# Fitting a nanobody around the tryptophan of ThiS

A lone tryptophan sits on a helix of ThiS, a sulfur carrier protein from Paenibacillus. In this design run, all three binding loops (CDRs) of the starting nanobody touched it.

Target sequence: MQQLTINGKFMDIPEEVHTVQHLLEWLQMSNRIVIVEHNEQIVMKTEHVDKRIQHGDKIEIVHFVGGG

Starting nanobody, numbered sequentially along its chain: QVQLVESGGGLVQPGGSLRLSCAASGSIFSLNMHGWYRQAPGKQRELVAHITITGTAYYADSVKGRFTISRDNAKNTVYLQMNSLKPEDTAVYYCNELSPELLLAPGTTPEEYLSWGQGTQVTVSS

Predicted starting complex, target first:
Amino acid sequence: MQQLTINGKFMDIPEEVHTVQHLLEWLQMSNRIVIVEHNEQIVMKTEHVDKRIQHGDKIEIVHFVGGG
Amino acid sequence: QVQLVESGGGLVQPGGSLRLSCAASGSIFSLNMHGWYRQAPGKQRELVAHITITGTAYYADSVKGRFTISRDNAKNTVYLQMNSLKPEDTAVYYCNELSPELLLAPGTTPEEYLSWGQGTQVTVSS
């Protein structure tokens, strides 16, 4: 287990989650339009597959809802 | 309200097997993620296994190869098959349900995005 802060909330996540893309897949958000900040730096969509995450990282995910 | 009810715990000898069940109600089961956690006396609660909406499973290193998580969407039930049990597996086992949408939504509390069962005792002793 590794622990992240996601949107200000502490969450335990599997150690197999190594990148921003893996995290979005684990959260079931990979098919959504999102803005991701990793430790207060914006991560572009093209960087999701390569941006590594580590224990103690702070992640902000803003997703857009297209309606009800 | 989301309700989770664990069953299948008990006393078993080392090397034995148990199958835990967690029946869920009050949510759309197939839209959420589920897991099993355990807590031994005097220790922090730890992840045992987790299964995503698409059926991808994750395991703690201590249980890999011995435990299998699965789910049945028709029965709204998640399972934990525990084989080759060891005394160090002794704990209260909890199932949970995580709503990714509520986790990411502004202003939600843990009680809104994360639901827990009351737990079932597993004791592995000779």

Every structure and binding change here was computed, not measured.

The binder's M33, H50, Y58 and L98 surrounded that tryptophan, target W26, while CDR3 formed backbone hydrogen bonds with target N7 and K9. Each trial edited the best design so far, called the baseline.

## The end of the helix

Trial 1, M33F with T52V, was predicted to impair binding. Binder M33 had rested against target W26, and T52 had grazed target W26 and Q28. No reliable pose emerged, perhaps because a rigid ring fitted less easily than flexible methionine.

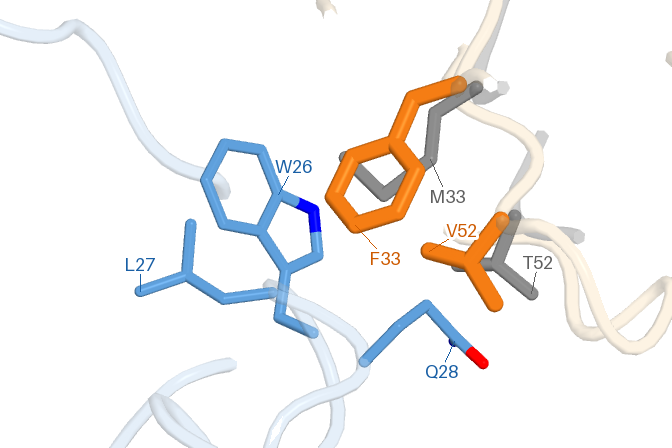
M33F and T52V beside target W26, L27 and Q28, with old side chains gray, new ones orange and target residues blue. The close-ups each come from a single predicted structure, whose polar contacts are dashed; some don't hold up in repeat predictions, and the text doesn't count them.

Trial 2 combined M33P, T52I and E101L, and predicted binding improved greatly. Proline met target Q28, isoleucine lay against target W26 and Q28, and binder I53 gained a backbone hydrogen bond to that glutamine. Position 101 traded a salt bridge with target R32 for contact with target M29 and H63. Closer nonpolar packing may have outweighed the lost charge pair, and all three edits entered the baseline.

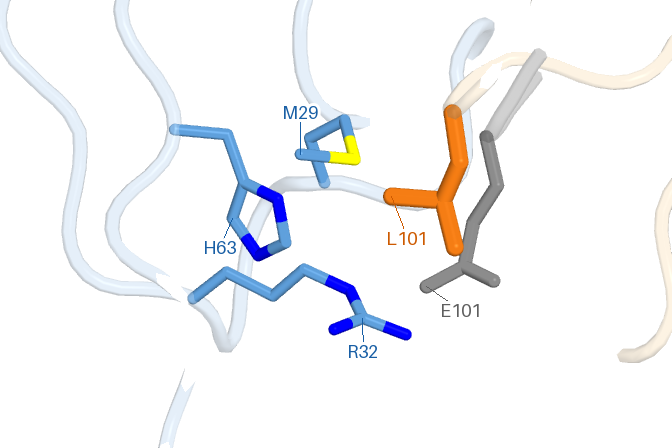
E101L beside target M29, R32 and H63.

In trial 3, I52T and T108V were predicted to impair binding severely, leaving no dependable pose. Threonine offered less nonpolar surface to target W26 and Q28, while valine lacked the hydroxyl with which binder T108 could hydrogen-bond to target K9. Either loss could have mattered.

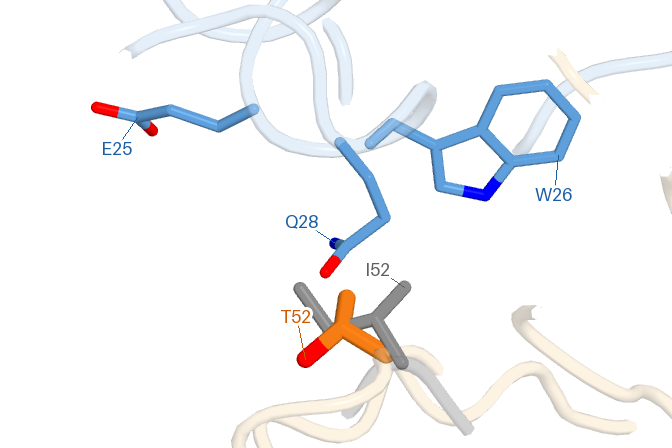
I52T near target E25, W26 and Q28.

Trial 4 made P33G, I52T and L101E, and modelled binding was again greatly impaired. The edits replaced side chains touching target W26, Q28, M29 and H63, and the pose became uncertain. Glycine may also have loosened a loop that proline had stiffened.

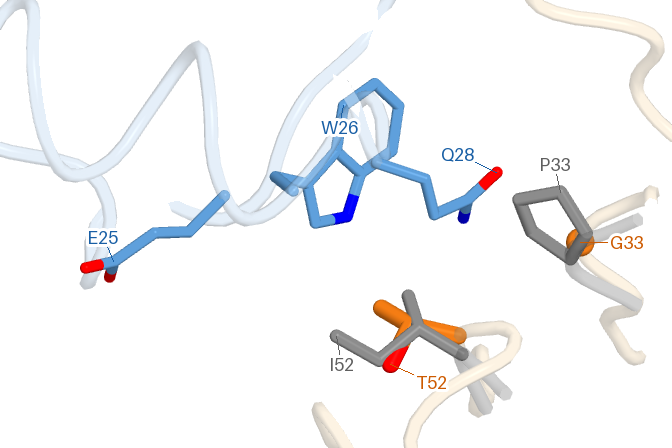
I52T and P33G near target E25, W26 and Q28.

## The tryptophan and its neighbours

Trial 5 brought T54E, Y58W, Y59F and Y113F, which were predicted to improve binding and were kept. Binder W58 held contact with target W26 but left P14, while binder F113, lacking tyrosine's hydroxyl, reached target M11 as well as K9. Binder H50 gained a hydrogen bond to the backbone of target W26. The new E54 and F59 only brushed the target, though no edit's share was isolated.

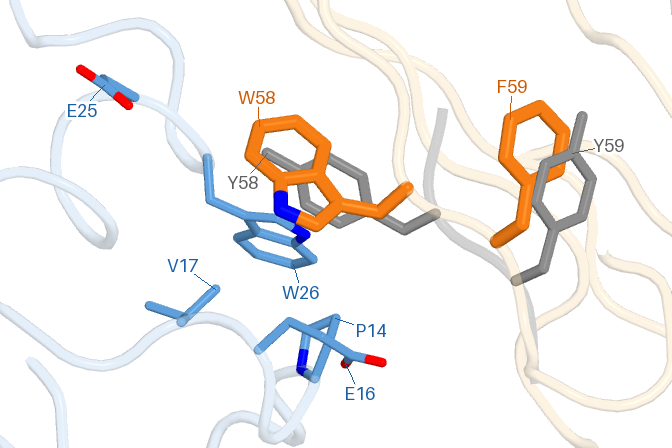
Y58W and Y59F near target P14, E16, V17, E25 and W26.

Trial 6, H50Y with F113T, sharply impaired predicted binding and gave no trustworthy pose. Tyrosine may have been too long for histidine's place against target W26, and threonine too small to cover target K9 and M11.

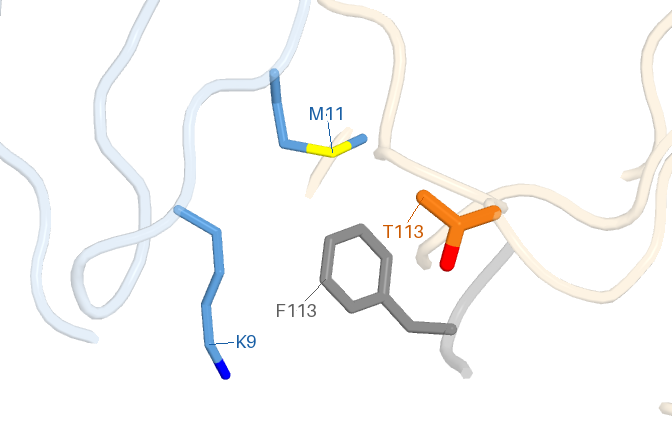
F113T laid onto the baseline's pose beside target K9 and M11.

The edits of trial 7, W58G and L98F, were predicted to impair binding. Phenylalanine pressed against target M11, W26 and L27, where leucine had made only light contact. However, glycine removed the large ring beside target W26, and binder H50 switched its hydrogen bond to target E16. The losses apparently outweighed the gains.

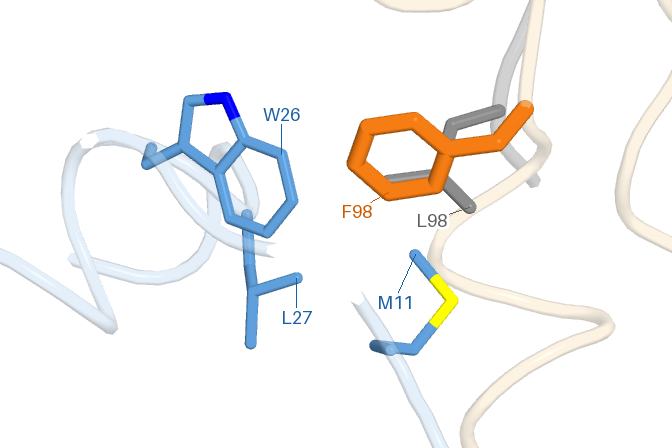
L98F beside target M11, W26 and L27.

Trial 8 paired N32S with W58F and greatly impaired computed binding. Binder N32 had only skimmed target Q28, and phenylalanine still offered target W26 a ring, yet no convincing pose resulted. The contacts did not explain this, since even glycine at 58 had allowed one.

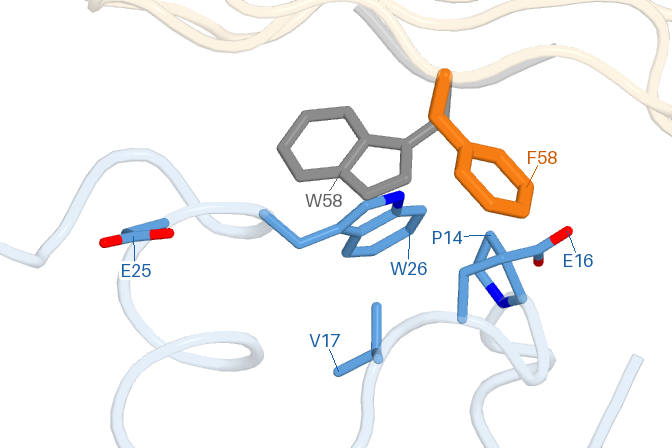
W58F laid onto the baseline's pose near target P14, E16 and W26.

In trial 9, I53Q and S99D were predicted to improve binding, and both joined the baseline. Glutamine kept the backbone hydrogen bond to target Q28 but gave up isoleucine's packing, and position 99 had no lasting contact before or after. The benefit may have been indirect, as binder L101 gained contact with target M29 and R32, and binder L104 with target M29.

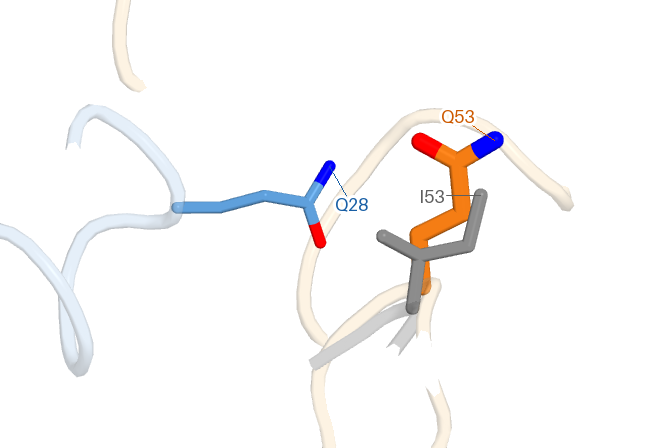
I53Q beside target Q28.

Trial 10 tried P33Q, Q53I and W58Y, with a large predicted impairment of binding. Binder Q33 hydrogen-bonded to the backbone of target W26, isoleucine regained its packing, and tyrosine exchanged target E25 for P14 and E16. Meanwhile, binder H50 and L31 lost their hydrogen bonds to target W26 and Q28, respectively. The new contacts may have displaced more useful ones.

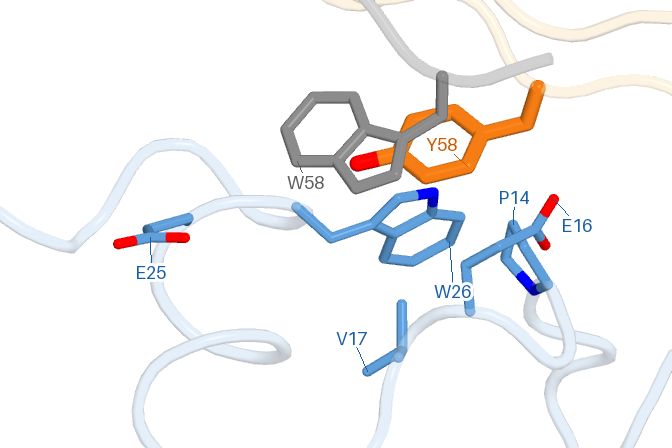
W58Y near target P14, E16, E25 and W26.

## CDR3 on the strands, CDR1 on the loop

Trial 11, L104I with L114E, was predicted to improve binding and became the baseline. Isoleucine retained the backbone hydrogen bond to target N7 and contact with target I61 and H63, but let go of M29. Binder E114 only grazed target M11. Small shifts may have helped: binder S30 gained a backbone hydrogen bond to target Q28, binder P33 reached target L27, and binder L103 reached target I6.

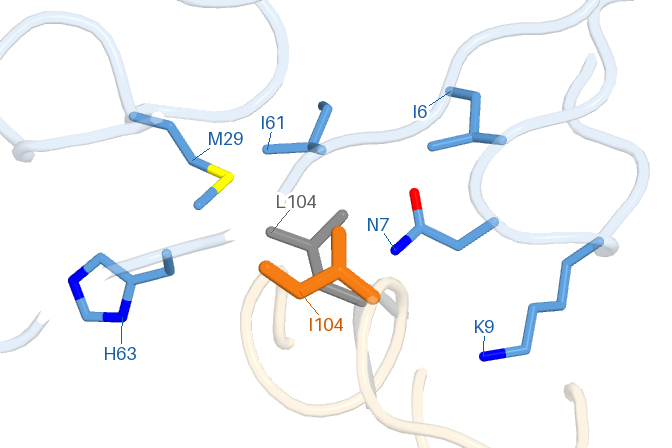
L104I among target N7, M29, I61 and H63.

In trial 12, L103Q and I104A heavily impaired modelled binding, and the binder could not be placed reliably. Its L103 had nestled among target I6, K9, M11 and L27, with its I104 against target I61 and H63. A polar amide and a small methyl group probably covered this largely nonpolar surface poorly.

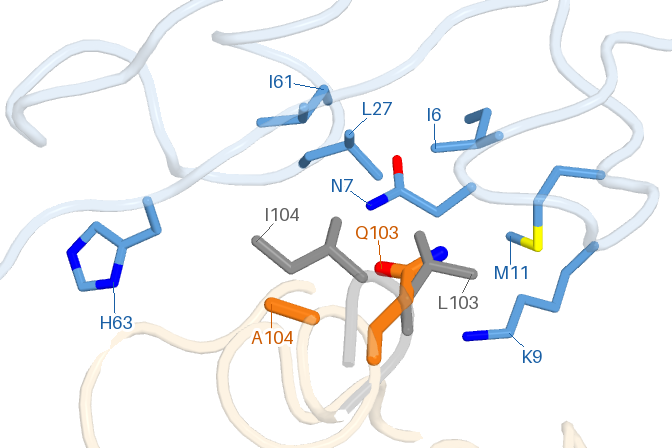
L103Q and I104A laid onto the baseline's pose near target I6, M11, L27, I61 and H63.

Trial 13 combined S30A with I104L and was predicted to impair binding. Leucine recovered contact with target M29, but position 30 lost its backbone hydrogen bond to target Q28. Alanine has the same backbone groups as serine, so the loop had probably shifted.

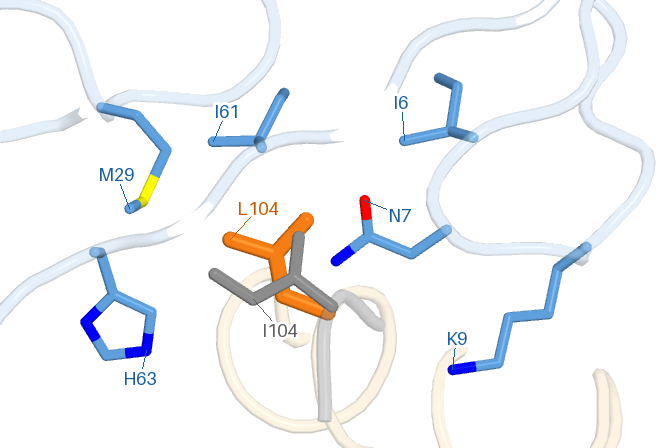
I104L among target N7, M29, I61 and H63.

With L31F, L101V and F113Y in trial 14, predicted binding was strongly impaired. The shorter valine lost target H63 and scarcely reached R32, while tyrosine lost target M11. Binder F31 preserved its backbone hydrogen bond to target Q28, but binder S30 did not. Several separate losses may have added up.

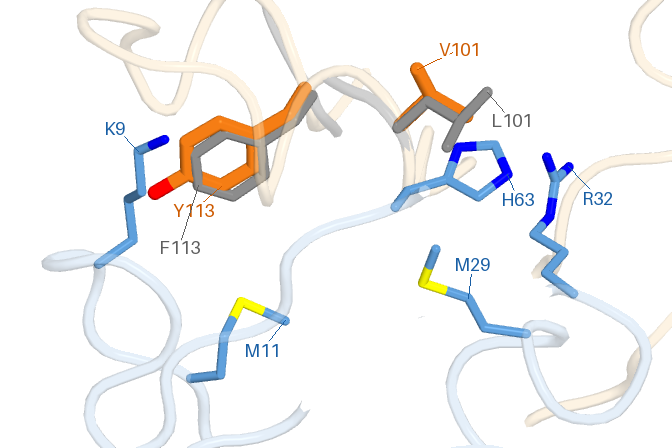
F113Y and L101V near target K9, M11, R32 and H63.

Trial 15 introduced S30I, L103D and T108I, which were predicted to impair binding greatly and yielded no credible pose. Aspartate would have put a charge among target I6, M11 and L27, where shedding water is costly. The other edits replaced residues that had hydrogen-bonded to target Q28 and K9.

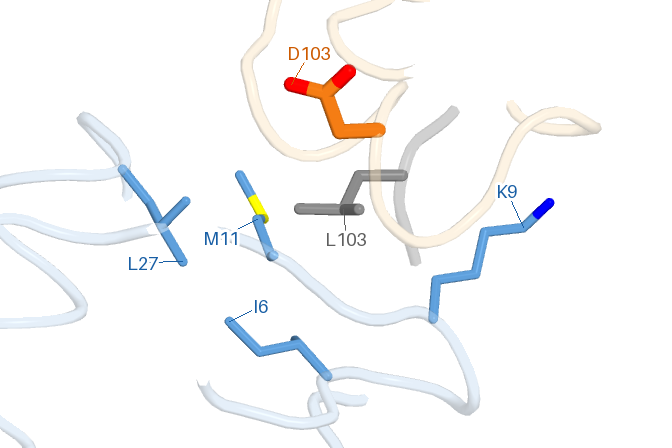
L103D laid onto the baseline's pose among target I6, K9, M11 and L27.

Trial 16, with S30N, E54Q and L101M, impaired computed binding. Methionine matched leucine's contacts with target R32 and H63, so the cause may have lain elsewhere. Binder N30 and Q54 made no lasting contact, binder P33 lost target L27, and binder L47 lost target W26.

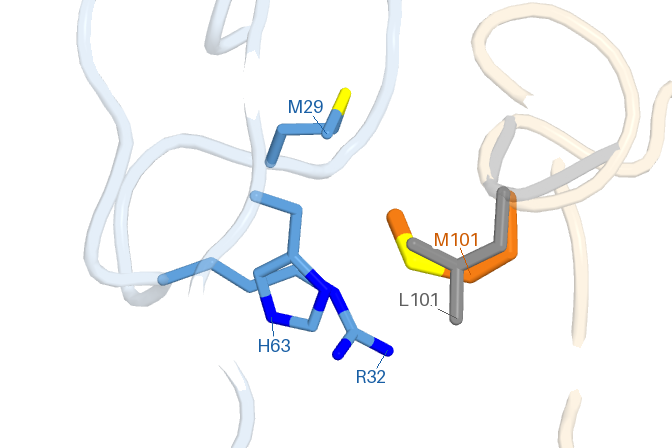
L101M beside target M29, R32 and H63.

In trial 17, L31I, L101V and L103I were predicted to impair binding severely. Binder I31 and I103 kept their backbone hydrogen bonds, but the latter packed only against target M11. Valine again fell short of target H63, and binder S30 lost its bond to target Q28. All three replacements were nonpolar but branched next to the backbone, suggesting that shape mattered too.

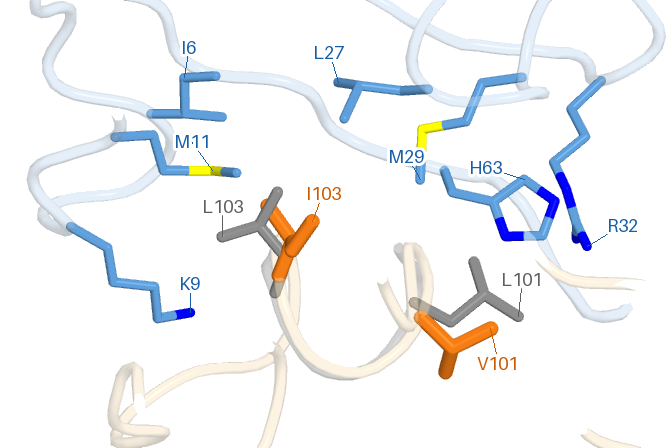
L103I and L101V near target I6, M11, L27, R32 and H63.

## The whole interface

The best design came from trial 11 and was predicted to bind far better than the start, with a confidently modelled interface. It carried M33P, T52I, I53Q, T54E, Y58W, Y59F, S99D, E101L, L104I, Y113F and L114E.

Final sequence: QVQLVESGGGLVQPGGSLRLSCAASGSIFSLNPHGWYRQAPGKQRELVAHIIQEGTAWFADSVKGRFTISRDNAKNTVYLQMNSLKPEDTAVYYCNELDPLLLIAPGTTPEEFESWGQGTQVTVSS

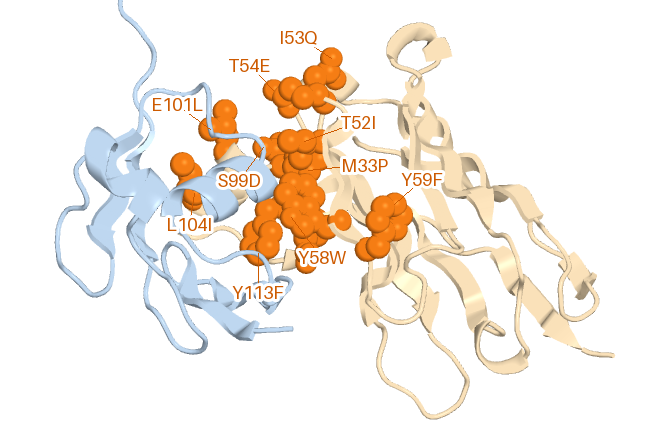
The final complex, with the target pale blue, the binder pale orange and side chains that differ from the start as orange spheres.

Because edits always came in groups, preferences at single positions remained inferences. Around target W26, L27 and Q28, the predictions favored a binder with compact P33, hydrogen-bonding H50, nonpolar I52 and the broad ring of W58, plus backbone hydrogen bonds from positions 30, 31 and 53 to target Q28.

In CDR3, they favored leucine at 103 for the patch of target I6, M11 and L27, isoleucine at 104 for target I61 and H63, and leucine at 101 to reach target R32 and H63. Binder T108 supplied a hydrogen bond to target K9, and binder F113 laid a nonpolar ring over target K9 and M11.

They disfavored combinations that made binder position 103 polar or charged, shortened 101 or 104, enlarged 50, shrank 58, or disturbed the hydrogen bonds to target W26 and Q28.